# Side-chain replacements in a minibinder against dihydroorotase

The target was a Flavobacteriaceae protein annotated as dihydroorotase, possibly a single domain of it. Its site comprised a largely hydrophobic N-terminal helix, the flanking loops, and a C-terminal patch of acidic and aliphatic residues.

Target sequence: MRNLLIIPIMLLLAFQVEAQNQTEPVRVGDVLVINQTKNQAFKSLDLPKANFIIKKGGIANYKSLNGKRVEVTAVETNDAGETTVKLQREDGSKFFRTHTTISANIDEALENGELIL

The 93-residue binder engaged this site with two helices.

Starting binder sequence: SEEEVYEAIVEFLKAAIKQDKKNLKRHKRLLRIFKKQAKAQGEPSENRRKKMKKTIALIIITTILIIALIAIIKFLKKNKKEVKEDILFLLNN

Computed backbone of the complex, before any changes:
Amino acid sequence: MRNLLIIPIMLLLAFQVEAQNQTEPVRVGDVLVINQTKNQAFKSLDLPKANFIIKKGGIANYKSLNGKRVEVTAVETNDAGETTVKLQREDGSKFFRTHTTISANIDEALENGELIL
Amino acid sequence: SEEEVYEAIVEFLKAAIKQDKKNLKRHKRLLRIFKKQAKAQGEPSENRRKKMKKTIALIIITTILIIALIAIIKFLKKNKKEVKEDILFLLNN
Repeated sequence: MRNLLIIPIMLLLAFQVEAQNQTEPVRVGDVLVINQTKNQAFKSLDLPKANFIIKKGGIANYKSLNGKRVEVTAVETNDAGETTVKLQREDGSKFFRTHTTISANIDEALENGELIL
Repeated sequence: SEEEVYEAIVEFLKAAIKQDKKNLKRHKRLLRIFKKQAKAQGEPSENRRKKMKKTIALIIITTILIIALIAIIKFLKKNKKEVKEDILFLLNN
């Protein structure tokens, strides 16, 4: 019995690692819908500033994001447990005619309703 | 030494419990979010439904894991001498 304690501990460690890999609310390839909550600027999306969009020849219309389908292209979690996702338009077009991807804090975006599963 | 190995095992298990409690809080928060979006949309999407089922399973599994880790720490402390003897045996073989 005592000499076999290593086996249960090693199994627990393997299970612990697998359980940690399952903490993310979204995966690469998931499709989400952008939703602008009641007359508010997006709080959880990291969007380029209007003057930068215009300098690149784009159209800085943030309200145009509302209702757009986006696909997750990357999921990154920092040491504090904050998860950032990279998003591209599902149809392959560019955000504001300038940016292929935007970023969002996924937990915040899901909680405040700015991204809908 | 066997004392150092014993202490490392106990500290590792304590850290695993701390991490599992954080994960449990996150899973519970995510379930709350998914339920809120389901209510707002009238019916859940298939993707959201699958993620809700997965999140519920993770809450159950994480809770069981925390209980098991606490029980293992209690066993290790209650049987410290015998555990250290087993560690010494493994270090020599």

All structures and effects described here were computed, and none was measured. Each round altered the parent, meaning the best design up to that point, and every replacement was in the binder.

(1) Leu30→Lys changed a first-helix residue that rested on target Pro25. Predicted affinity fell. The lysine could not be placed reliably, but a charge probably suited this nonpolar contact poorly.

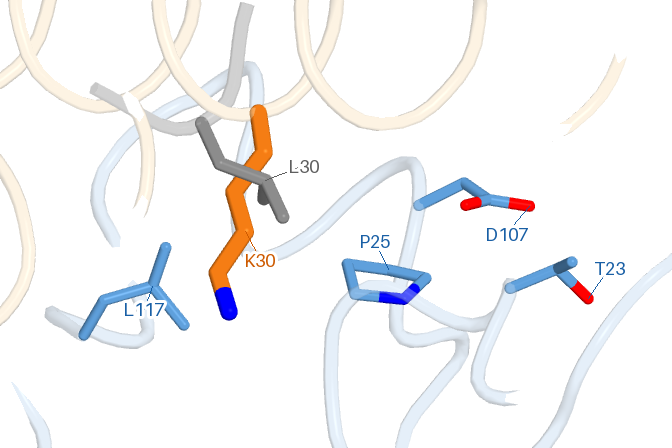
Leu30→Lys near target Pro25 and Leu117, with the old side chain gray, the new one orange and target residues blue. Here and below, any dashes link polar atoms that lie close in one sampled model; only those that persist from model to model count as bonds in the text.

(2) Lys54→Arg altered a second-helix residue that hydrogen-bonded to target Gln22 and lay near the like charge of target Arg27. The calculation favored it, and it became the parent. Arginine bonded to the Gln22 backbone and lay against Arg27, while binder Leu13, Ala16 and Asn23 gained contacts. Its broad guanidinium group may have packed well enough to offset the repulsion.

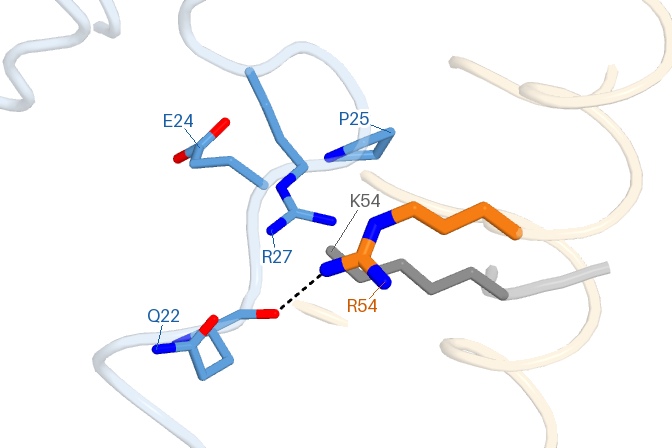
Lys54→Arg with target Gln22, Glu24, Pro25 and Arg27.

(3) His27→Leu removed a first-helix ring that touched target Thr23 and Pro25 and hydrogen-bonded to the Thr23 backbone. The modelled interaction got weaker. Leucine kept only the packing against Thr23, suggesting that the loop required a hydrogen-bond donor as well as bulk.

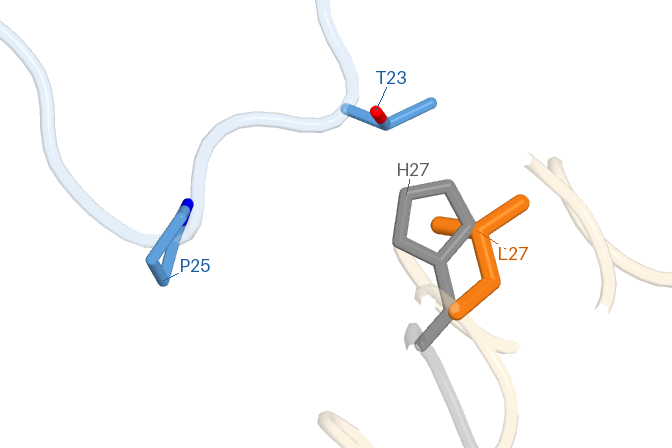
His27→Leu beside target Thr23 and Pro25.

(4) Lys51→Asp/Asp86→Met changed two second-helix positions. Lys51 had formed a salt bridge with target Asp30, bonded to the Pro25 backbone and touched Leu117; Asp86 had contacted target Leu4, Leu5 and Ile6. The variant was a poorer predicted binder. Asp51 paired with target Arg27, Met86 found no lasting partner, and the binder shifted, losing first-helix contacts with target Leu13 and Gln16. Either replacement could have been responsible.

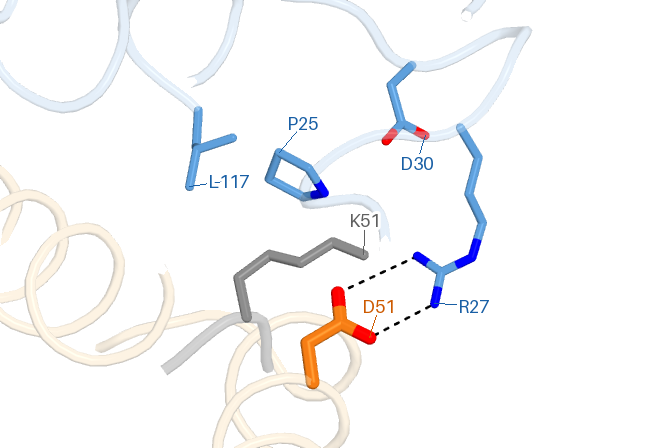
Lys51→Asp among target Pro25, Arg27, Asp30 and Leu117.

(5) Lys51→Val replaced the same lysine, between target Pro25, Asp30 and Leu117, on its own. Predicted affinity rose sharply, and the replacement was carried forward. Valine gave up the polar bonds but packed against Asp30 and Leu117, and binder Asn47 reached target Val31. A compact nonpolar side chain apparently fitted this space better than a long charged one.

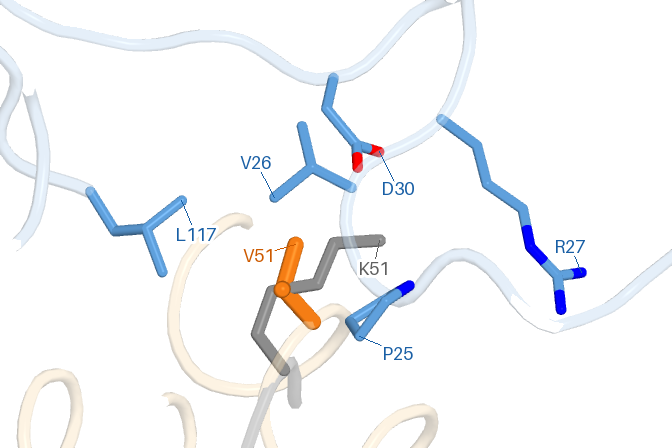
Lys51→Val with target Pro25, Val26, Asp30 and Leu117.

(6) Ile61→Arg/Leu69→Ser exchanged second-helix residues that lay against target Phe15 and Leu12, respectively. The modelled interaction got stronger, making this variant the parent. Arg61 retained the Phe15 contact and bonded to the backbone of target Ala19 and Gln22, while Ser69 bonded to target Gln16. The added hydrogen bonds may have helped, although neither replacement was tested alone.

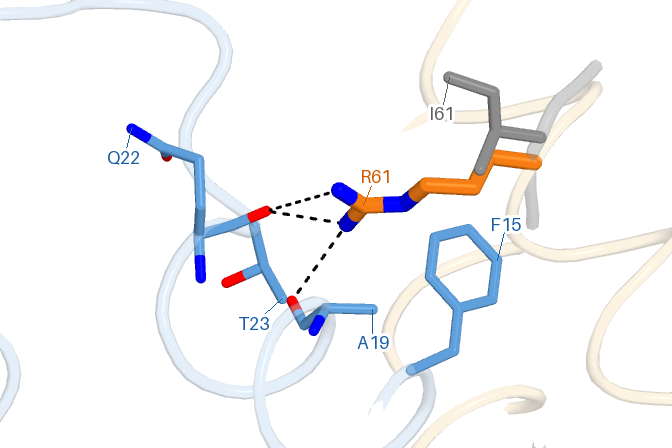
Ile61→Arg near target Phe15, Ala19 and Gln22.

(7) Asn47→Ser shortened a residue early in the second helix that touched target Val31. Predicted affinity was essentially unchanged, and the parent was kept. Serine preserved the contact and added a bond to the Val31 backbone, perhaps offset by the lost salt bridge between binder Lys50 and target Asp30.

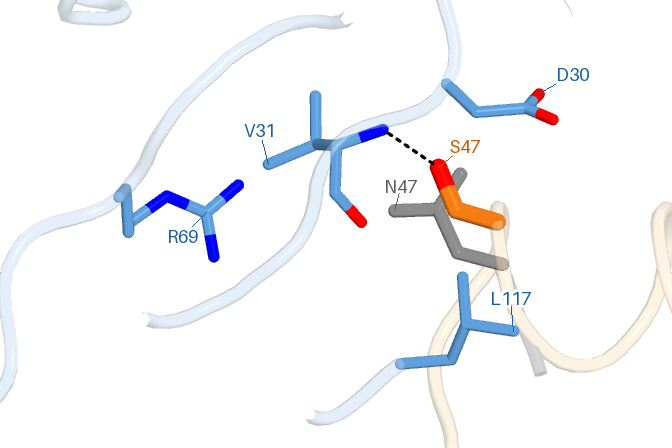
Asn47→Ser with target Asp30, Val31 and Leu117.

(8) Arg26→Pro replaced a first-helix residue that formed salt bridges with target Glu24 and Asp107. It was strongly disfavored by the calculation. Proline merely touched target Pro25. The loss of both charge pairs was a likely cause, and proline, lacking a backbone amide hydrogen, may also have disturbed the helix.

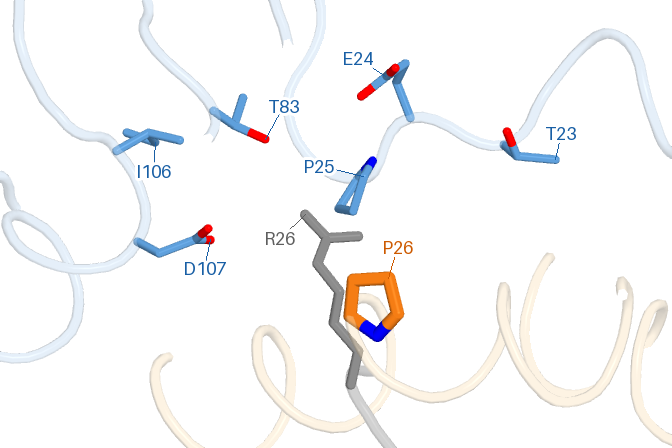
Arg26→Pro near target Glu24, Pro25 and Asp107.

(9) Ala16→Gly/Arg61→Leu altered a first-helix alanine resting on target Gln16 and the arginine contacting target Phe15, Ala19 and Gln22. A fall in predicted affinity followed. Gly16 bonded to Gln16 through its backbone, Leu61 touched only Phe15, and binder Ser69 lost its bond to Gln16. Glycine's low helix propensity or the lost hydrogen bonds could have accounted for the fall.

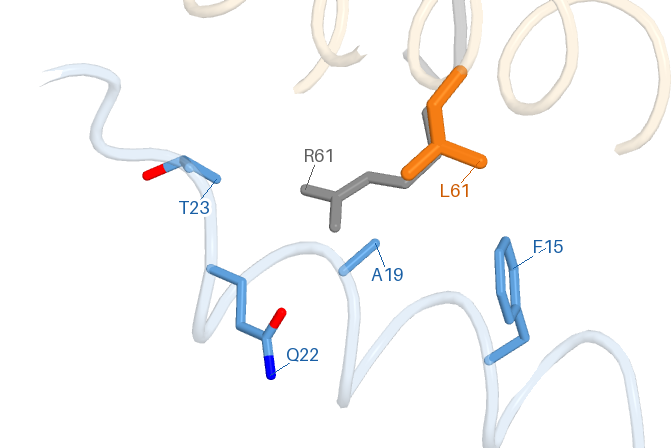
Arg61→Leu beside target Phe15, Ala19 and Gln22.

(10) Arg48→Leu/Arg61→Glu removed two second-helix arginines that bonded to target backbone, the first at Leu117 and the second at Ala19 and Gln22. The modelled interaction held about level, and the parent stayed. Leu48 still packed against Leu117, whose backbone now bonded to binder Ser45, while Glu61 only grazed Ala19. Neither arginine therefore seemed essential, although opposing effects could have cancelled.

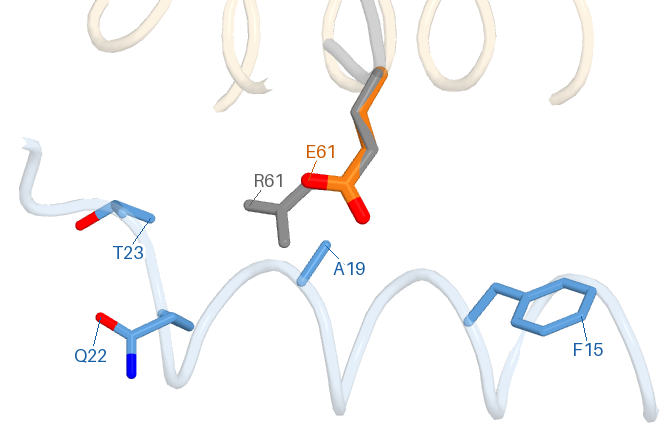
Arg61→Glu with target Phe15, Ala19 and Gln22.

(11) Arg54→Glu reversed the charge of a residue that, in this parent, paired with target Asp30, bonded to the Pro25 backbone and lay against Arg27. The calculation showed no clear preference, so arginine remained. Glutamate formed a salt bridge with Arg27, probably trading one charge pair for another on a stretch of the target that offered both signs.

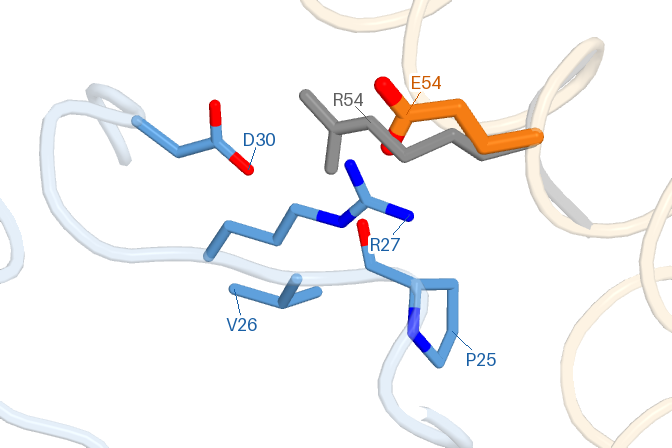
Arg54→Glu near target Pro25, Arg27 and Asp30.

(12) Arg26→Tyr/Ala68→Arg replaced the arginine bridging target Glu24 and Asp107, together with a second-helix alanine that scarcely reached target Leu12. This was a much poorer predicted binder. Tyr26 hydrogen-bonded to Asp107 and touched target Glu111, while Arg68 packed against Leu12 and bonded to its backbone. These contacts apparently could not replace the salt bridges, though Arg68 may have carried its own cost.

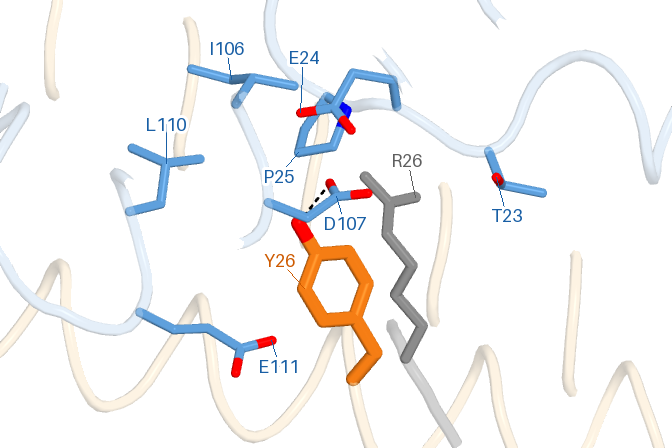
Arg26→Tyr with target Glu24, Asp107 and Glu111.

(13) Arg29→Lys changed a first-helix residue paired with target Asp107. Predicted affinity barely moved, and the parent was retained. Lysine paired with target Glu111 instead, suggesting that either cation could find a partner on this acidic surface.

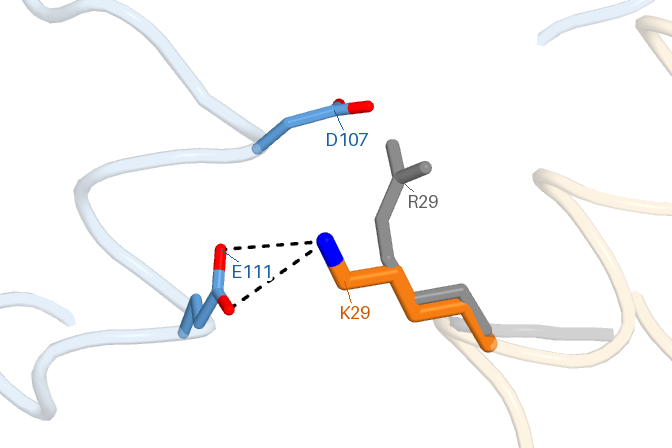
Arg29→Lys beside target Asp107 and Glu111.

(14) Arg26→Tyr/Ile33→Tyr altered the partner of target Glu24 and Asp107 and a first-helix isoleucine lying against target Leu110 and Glu111. The calculation disfavored the pair. Tyr26 hydrogen-bonded to Glu24, and Tyr33 bonded to Glu111 but no longer touched Leu110. The result again fitted a need for positive charge at position 26, without isolating it.

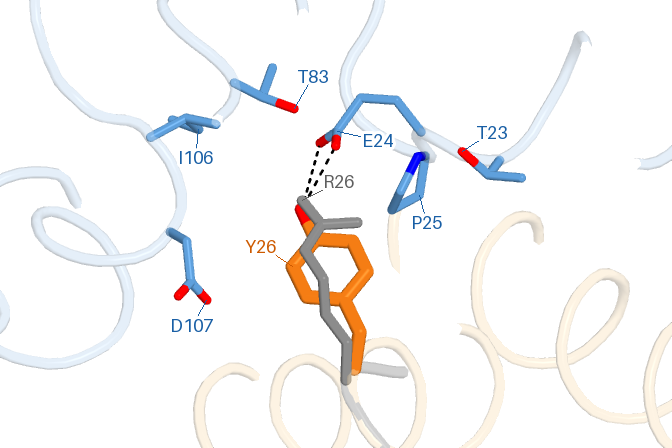
Arg26→Tyr near target Glu24, Thr83 and Asp107.

(15) Phe89→Thr removed a ring near the binder's C-terminus that lay against target Arg2 and Leu4. The modelled interaction was about as strong as before, and the parent stood. Threonine made no persistent contact, so this peripheral packing probably contributed little.

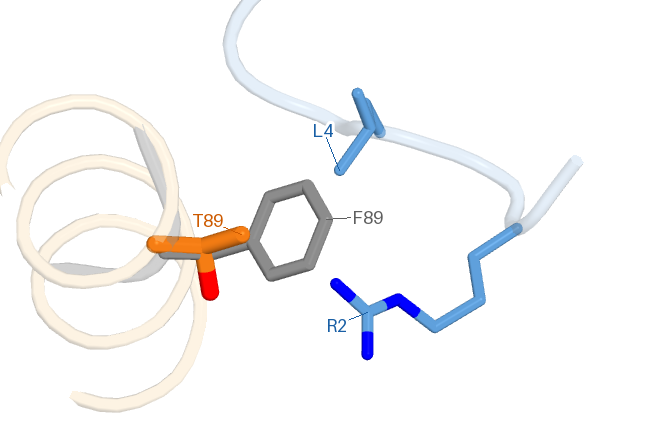
Phe89→Thr with target Arg2 and Leu4.

(16) Ile33→Met placed a more flexible side chain at the position touching target Leu110 and Glu111. The variant was a comparable predicted binder and was not adopted. Methionine contacted only Glu111, and a new salt bridge from binder Arg29 to that glutamate may have compensated.

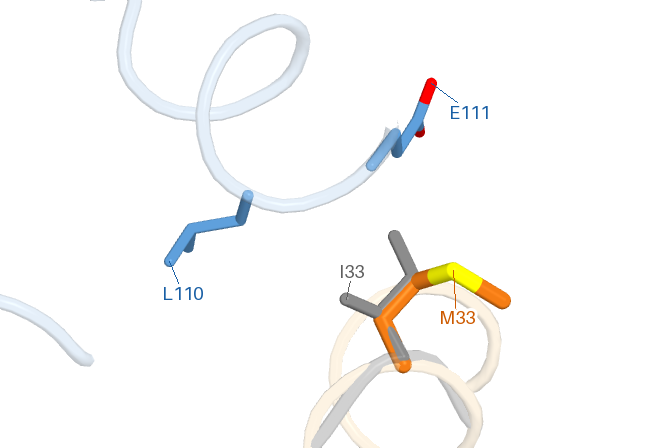
Ile33→Met beside target Leu110 and Glu111.

(17) Glu85→Arg reversed a charge late in the second helix that only brushed target Arg2. Predicted affinity stayed much the same, leaving the parent in place. Arginine made no stable target contact, consistent with a position at the margin of the interface.

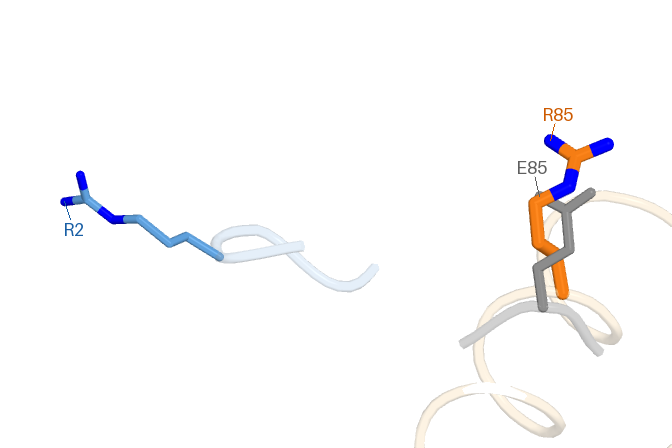
Glu85→Arg near target Arg2.

The best design was the variant from round 6, carrying Lys51→Val/Lys54→Arg/Ile61→Arg/Leu69→Ser. It was a far better predicted binder than the starting design, and its interface was modelled with confidence.

Final binder sequence: SEEEVYEAIVEFLKAAIKQDKKNLKRHKRLLRIFKKQAKAQGEPSENRRKVMKRTIALIIRTTILIIASIAIIKFLKKNKKEVKEDILFLLNN

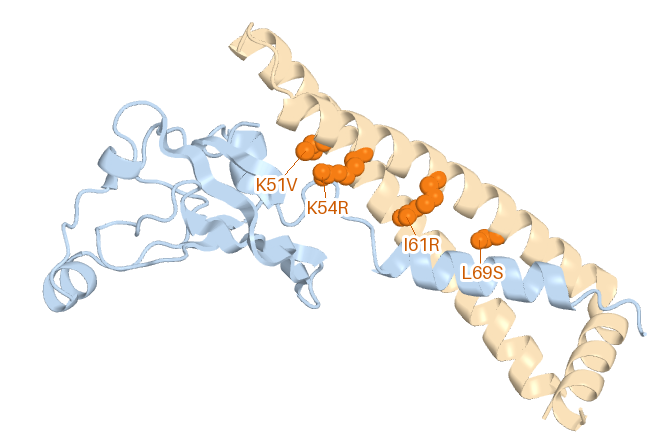
The final complex, with the target pale blue, the binder pale orange and side chains differing from the start as orange spheres.

Overall, the predictions favored a binder that combined charge pairing with compact nonpolar packing around target Pro25. The clearest preferences were for arginine at binder position 26, bridging target Glu24 and Asp107, and valine at 51, against target Pro25 and Leu117. Nearby, they favored a hydrophobic Leu30 and a hydrogen-bonding His27. Along the target's N-terminal helix, binder Arg61 and Ser69 were favored as a pair, while Phe12, Leu65, Ile72 and Phe75 supplied hydrophobic packing that was never varied.

Binder position 54 did better with arginine than lysine but also accepted glutamate, and positions 29, 33, 47, 85 and 89 tolerated the single replacements tried. The calculations argued against removing Arg26, placing lysine at 30 or 51, or giving up the polar ring at 27. New hydrogen bonds or salt bridges did not by themselves ensure higher predicted affinity.